# Editing a nanobody against a Francisella YecA family protein

The target was a YecA family protein from Francisella tularensis, possibly a single domain of it. The site was a helical surface rich in acidic residues, among them Glu37, Asp41, Glu65 and Glu68, with a more hydrophobic patch formed by Ala38, Ile45, Tyr69, Val72 and Leu76.

Target sequence: PLSYRAEALTDWIRGFLSGVGLFGLDFENSKDQEIKEAISDLMKISNMDYEALGEDESSEEDFIELLEYTKVAVLLID

Starting nanobody: QVQLVESGGGLVQAGGSLRLSCAASGILFFQFAMAWYRQDPGKQRALVARILPLGSTRYDDSVKGRFTISRDNAKNTVHLQMNSLKPEDTAVYYCNARHVVIYRDYWGQGTQVTVSS

Numbering is sequential along each chain, with no antibody scheme applied. All structures and outcomes here are model predictions, plausible but untested by experiment.

The starting nanobody engaged the site with all three binding loops, CDR1, CDR2 and CDR3. Each round edited the working design, the best so far, and was compared with it.

## Round 1

With p.Phe30His, the binder was predicted to bind far worse. In CDR1, Phe30 had rested against the target's Glu34, Ala38, Tyr69, Val72 and Leu76, whereas the variant could not be placed reliably. Histidine keeps a ring but is smaller and more polar, and presumably suited this largely hydrophobic patch poorly.

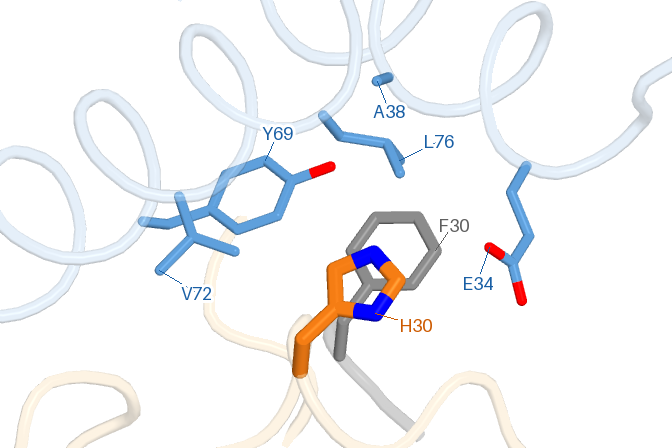
Close-up of p.Phe30His with target Glu34, Ala38, Tyr69, Val72 and Leu76, showing the old side chain in gray, the new in orange and target residues in blue. Only one of the repeated predictions is pictured each time, with dashes for its possible hydrogen bonds; the text goes by what most predictions agree on, which may be fewer bonds.

## Round 2

The edit p.Phe30Thr greatly impaired predicted binding. Again no dependable binding arrangement emerged. Threonine is short and partly polar, and probably could not cover the target surface from Ala38 to Leu76 as the phenyl ring had.

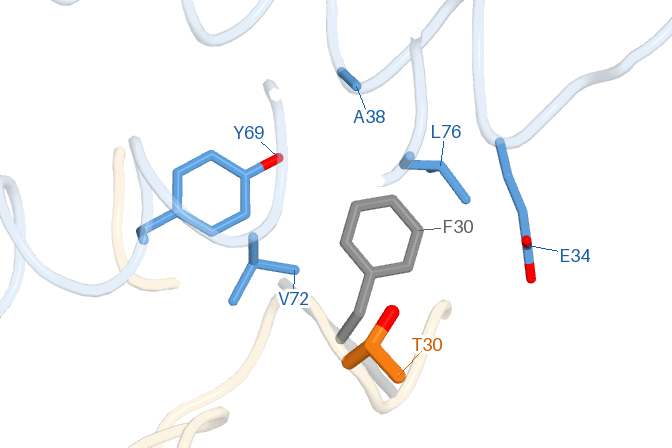
The p.Phe30Thr variant laid onto the earlier pose, with target Ala38, Tyr69, Val72 and Leu76.

## Round 3

Assessed with p.Phe30Leu/p.Gly55Leu, the binder was expected to fall far short of the working design. Its position on the target was uncertain. Leucine kept position 30 hydrophobic but removed the ring. In CDR2, Gly55 had hydrogen-bonded through its backbone to target Glu68, and a side chain there may have distorted the loop. Either edit could have been responsible.

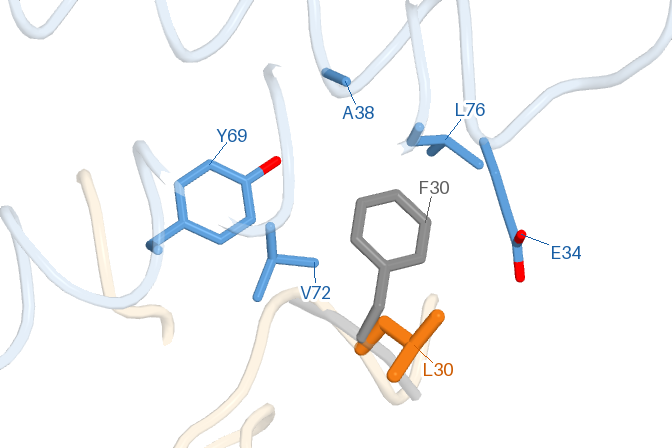
Close-up of p.Phe30Leu with target Ala38, Tyr69, Val72 and Leu76.

## Round 4

The edit p.Arg58Tyr was a large predicted regression. Arg58 in CDR2 had only grazed target Glu61, yet the variant had no trustworthy placement. So slight a contact did not explain the result, although losing a positive charge beside an acidic surface may have contributed.

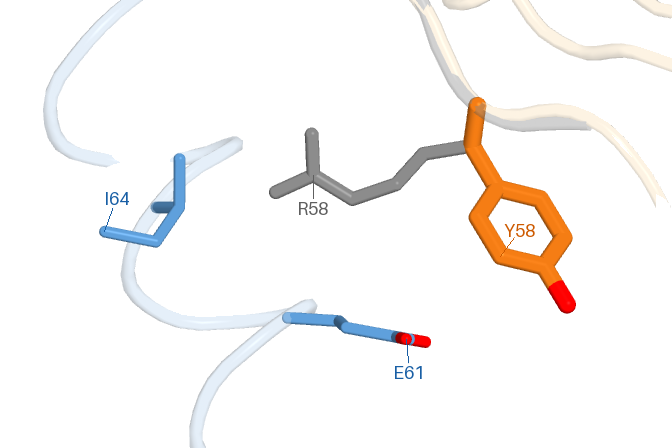
The p.Arg58Tyr variant laid onto the earlier pose, with target Glu61 and Ile64.

## Round 5

The modelled interaction between the target and the p.Arg50Ser variant suffered severely. Arg50 in CDR2 had made only marginal contact with target Glu65, and with serine the complex was poorly defined. The arginine may have supplied longer-range attraction or supported the loop, neither of which the contacts could establish.

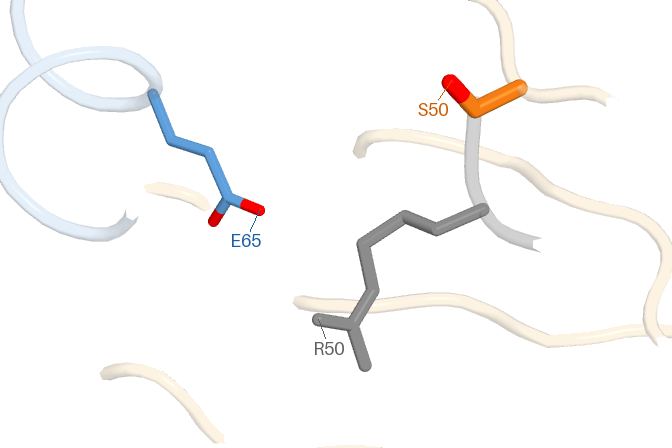
Close-up of p.Arg50Ser with target Glu65.

## Round 6

As for p.Ala33Phe/p.Leu54Lys, the binder ended up with much weaker predicted binding. Ala33 in CDR1 had no stable target contact. Leu54 in CDR2 had lain against target Glu68, Lys71 and Val72, with a backbone hydrogen bond to Glu68. The variant gave no reliable complex. Phenylalanine may have crowded the interface, or lysine may have been repelled by Lys71.

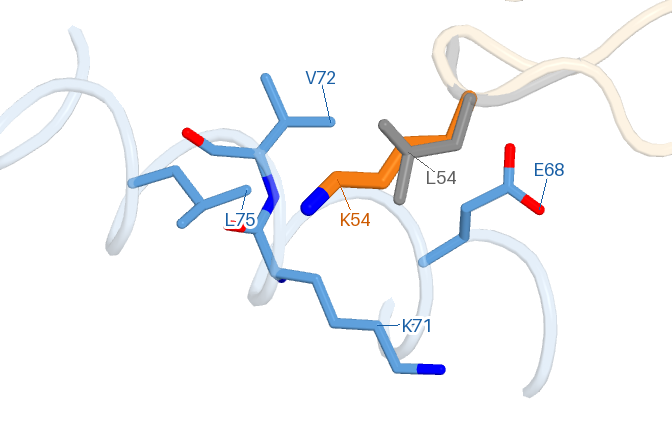
The p.Leu54Lys edit laid onto the earlier pose, with target Glu68, Lys71, Val72 and Leu75.

## Round 7

The edit p.Leu54Ala improved predicted binding. Alanine only brushed target Glu68 and Val72, giving up leucine's packing and backbone hydrogen bond. Binder Leu28 also lost contact with target Glu34, as did binder Gln31 with target Tyr69. These losses did not account for the gain, though a smaller side chain may have let CDR2 settle with less strain. The variant became the working design.

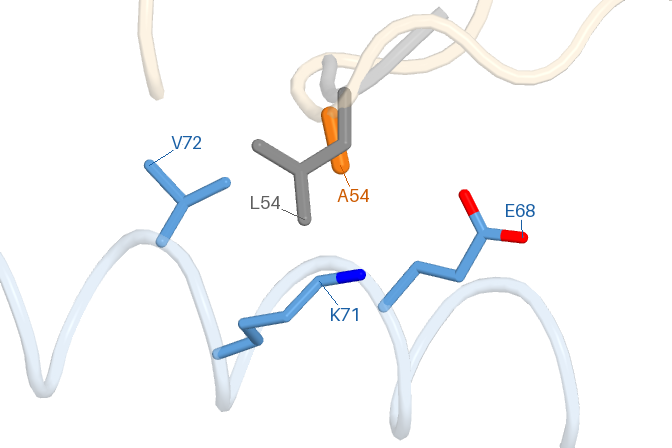
Close-up of p.Leu54Ala with target Glu68, Lys71 and Val72.

## Round 8

With p.Ser56Asn/p.Val100Trp, the binder underperformed the working design by a wide predicted margin. Ser56 in CDR2 had hydrogen-bonded to target Glu68, and Val100 in CDR3 had sat against target Glu65 and Tyr69. The variant could not be positioned with confidence. Tryptophan was plausibly too bulky, but asparagine could also have upset the hydrogen bond.

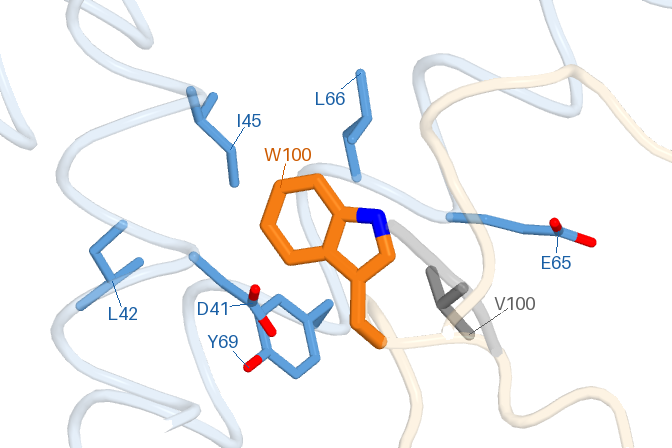
Close-up of p.Val100Trp with target Asp41, Ile45, Glu65, Leu66 and Tyr69.

## Round 9

The pair p.Ala54Arg/p.Arg58His marked a steep regression in predicted binding. Ala54 had lightly touched target Glu68 and Val72, while Arg58 had no persistent contact in this working design. No convincing complex was obtained. The pair put a long, positive side chain near target Lys71 and largely removed the charge at position 58, and either might have hurt.

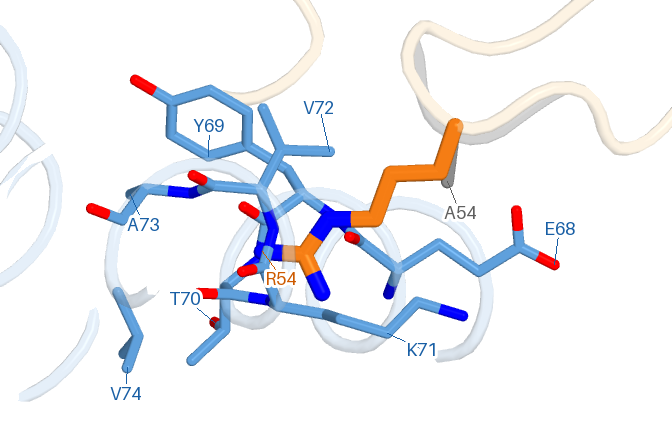
The p.Ala54Arg edit laid onto the earlier pose, with target Glu68, Lys71 and Val72.

## Round 10

The target's predicted interaction with the p.Val101Ile/p.Ile102Val variant suffered. In CDR3, Ile101 met the same target residues as valine had: Asp41, Lys44, Ile45 and Tyr69. Val102 only skimmed target Lys44, against which isoleucine had packed, and binder Val100 lost contact with target Glu65. Moving a methyl group between these neighbours apparently loosened the loop's fit without reaching a new partner.

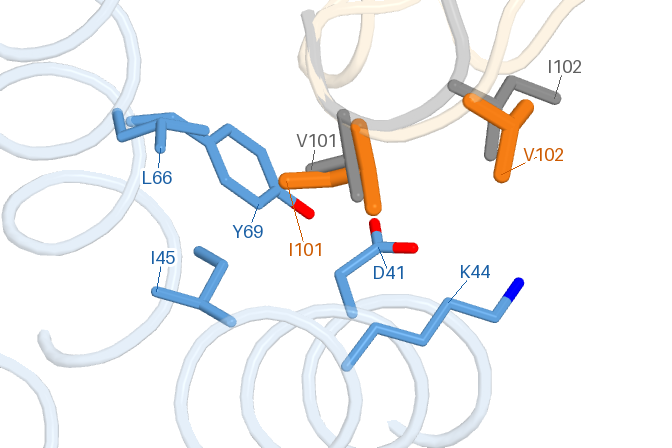
Close-up of p.Val101Ile/p.Ile102Val with target Asp41, Lys44, Ile45 and Tyr69.

## Round 11

With p.Gln31Arg, the binder was expected to bind far worse. Gln31 in CDR1 had hydrogen-bonded to target Glu37 and Asp41. Arginine formed salt bridges with both and lay against Glu37 and Tyr69, so the contacts looked favorable and did not explain the loss. The cost of fitting and partly burying a larger, charged group may have outweighed the attraction.

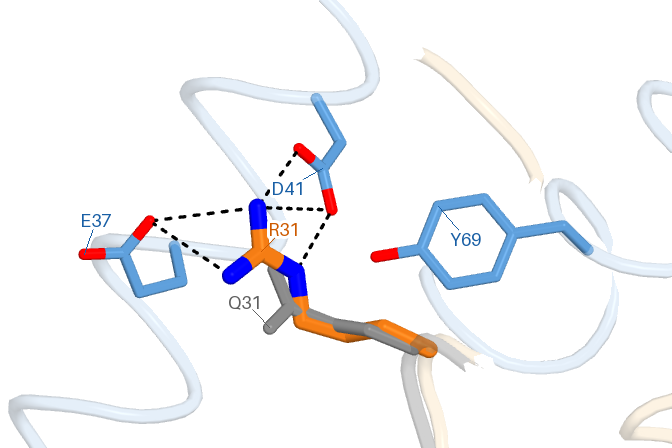
Close-up of p.Gln31Arg with target Glu37, Asp41 and Tyr69.

## Round 12

The pair p.Val101Leu/p.Ile102Leu sharply impaired predicted binding. Val101 had nestled among target Asp41, Lys44, Ile45 and Tyr69, with Ile102 against Lys44, but the variant had no well-defined placement. Leucine is also hydrophobic but branches farther from the backbone, which suggested that shape mattered at one or both positions.

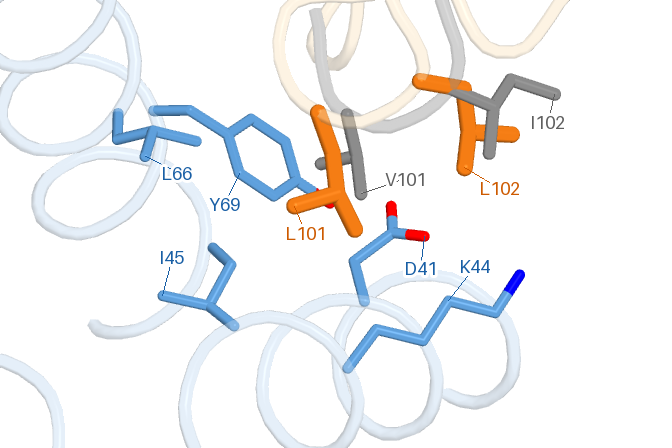
Close-up of p.Val101Leu/p.Ile102Leu with target Asp41, Lys44, Ile45 and Tyr69.

## Round 13

Assessed with p.Tyr103Lys/p.Asp105Glu, the binder was predicted to outperform the working design. In CDR3, Tyr103 had made glancing contact with target Asp62, whereas Lys103 formed a salt bridge with target Glu65. Position 105 had no lasting target contact before or after. The new charge pair was a plausible explanation, though neither edit was tested alone. Both were carried forward.

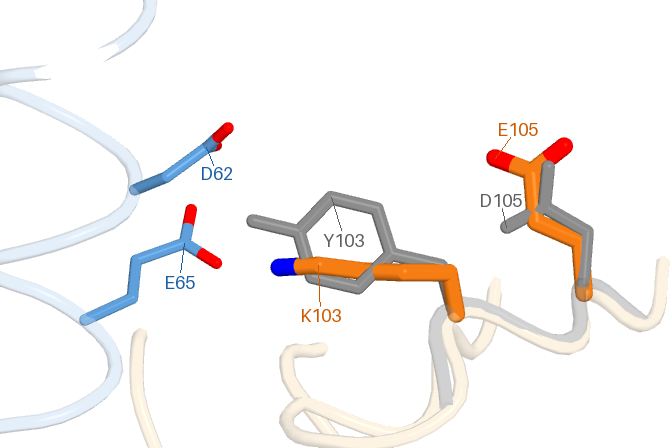
Close-up of p.Tyr103Lys/p.Asp105Glu with target Asp62 and Glu65.

## Round 14

The pair p.Ala33Ser/p.Val100Ala was a predicted improvement on the working design. Ser33 hydrogen-bonded to target Glu65, where alanine had made no stable contact. Ala100 kept valine's packing against target Glu65 and Tyr69 but no longer reached Leu66. Binder Gln31 regained contact with Tyr69, and binder Pro53 now met Glu68 and Tyr69. The added hydroxyl and reduced bulk may together have allowed closer seating. Both edits were retained.

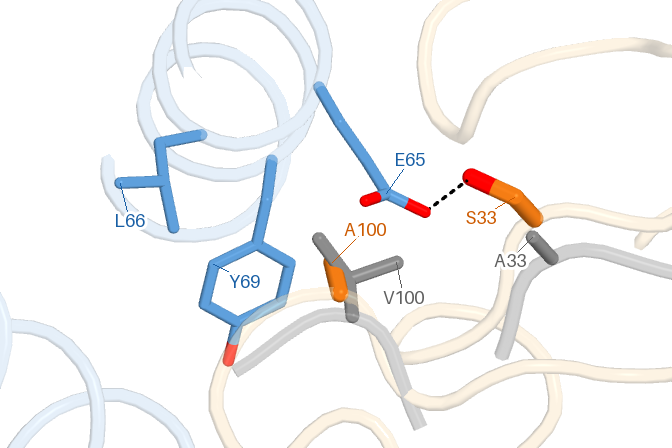
Close-up of p.Ala33Ser/p.Val100Ala with target Glu65, Leu66 and Tyr69.

## Round 15

The computed interaction between the target and the p.Ala100Val/p.Lys103Arg variant weakened. Val100 again reached target Leu66 as well as Glu65 and Tyr69, and Arg103 added a salt bridge with target Asp62 to the one with Glu65. However, binder Gln31 lost contact with Tyr69, and binder Leu52 and Pro53 with Glu68. One or both larger side chains may have gained local contacts at the expense of the other loops.

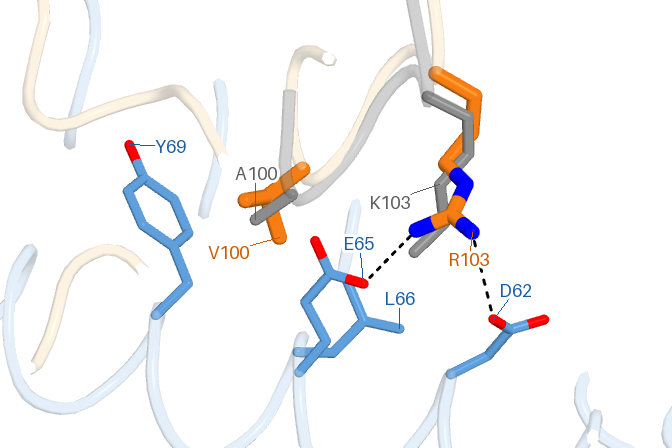
Close-up of p.Ala100Val/p.Lys103Arg with target Asp62, Glu65, Leu66 and Tyr69.

## Round 16

As for p.Ser56Met/p.Ala100Pro, the binder ended up with poorer predicted binding. Met56 kept the backbone hydrogen bond to target Glu68 and packed against Ile64, but lost serine's side-chain bond to Glu68. Pro100, like alanine, contacted target Glu65 and Tyr69.

Elsewhere, binder Leu28, Pro53 and Ala54 gained packing on target Glu34, Val72 and Lys71, respectively. Binder Phe30 lost contact with Tyr69, and Lys103 lost its salt bridge with Glu65. The added packing apparently did not offset these losses.

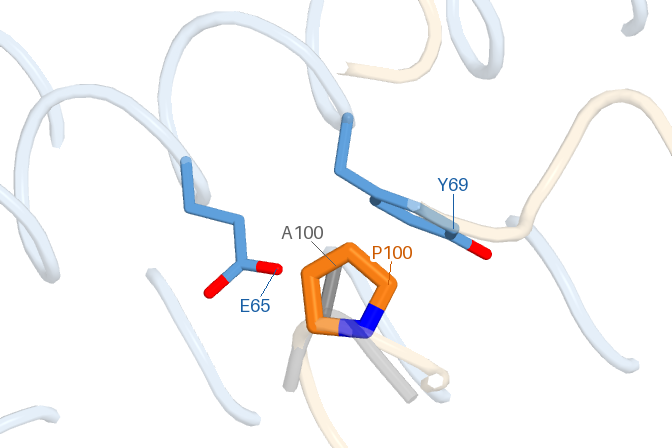
Close-up of p.Ala100Pro with target Glu65 and Tyr69.

## The resulting design

The best design came from round 14 and carried p.Ala33Ser/p.Leu54Ala/p.Val100Ala/p.Tyr103Lys/p.Asp105Glu. It was predicted to bind far better than the starting nanobody, and its interface was modelled with confidence.

Final nanobody: QVQLVESGGGLVQAGGSLRLSCAASGILFFQFSMAWYRQDPGKQRALVARILPAGSTRYDDSVKGRFTISRDNAKNTVHLQMNSLKPEDTAVYYCNARHAVIKREYWGQGTQVTVSS

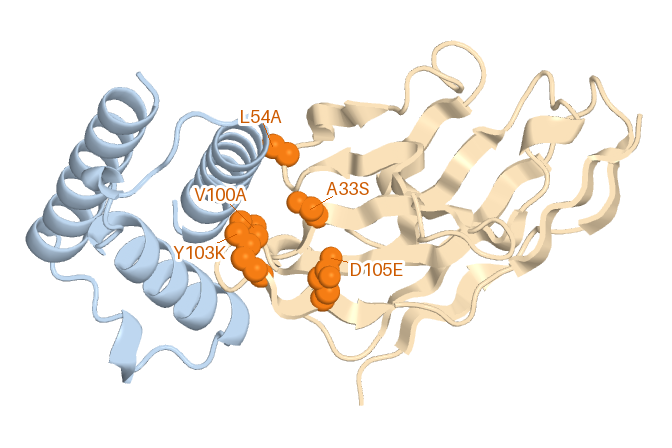
The whole final complex, with the target in pale blue, the binder in pale orange and side chains that differ from the start as orange spheres.

## What the target wants from a binder

The predictions favored hydrophobic side chains of particular shapes around target Tyr69. Binder Phe30 covered the patch extending to Ala38, Val72 and Leu76, and every variant replacing it fared far worse. Binder Val101 fitted between target Asp41, Lys44, Ile45 and Tyr69, and did best with isoleucine beside it at position 102.

On the acidic surface, they favored well-placed hydrogen-bond donors and positive charges. In the final design, binder Gln31 bonded to target Glu37 and Asp41, Ser33 to Glu65, and Ser56 and the backbone of residues 54 to 56 to Glu68. Binder Arg58 formed a salt bridge with Glu61, Arg98 with Asp62 and Glu65, and Lys103 with Glu65. Binder Arg50 was also worth keeping despite its minimal contact.

Alanine was favored at binder position 54 and, on evidence from paired edits only, at position 100. The predictions argued against bulk at those positions, against removing Arg50 or Arg58, and against arginine at position 31, where even new salt bridges accompanied much weaker predicted binding.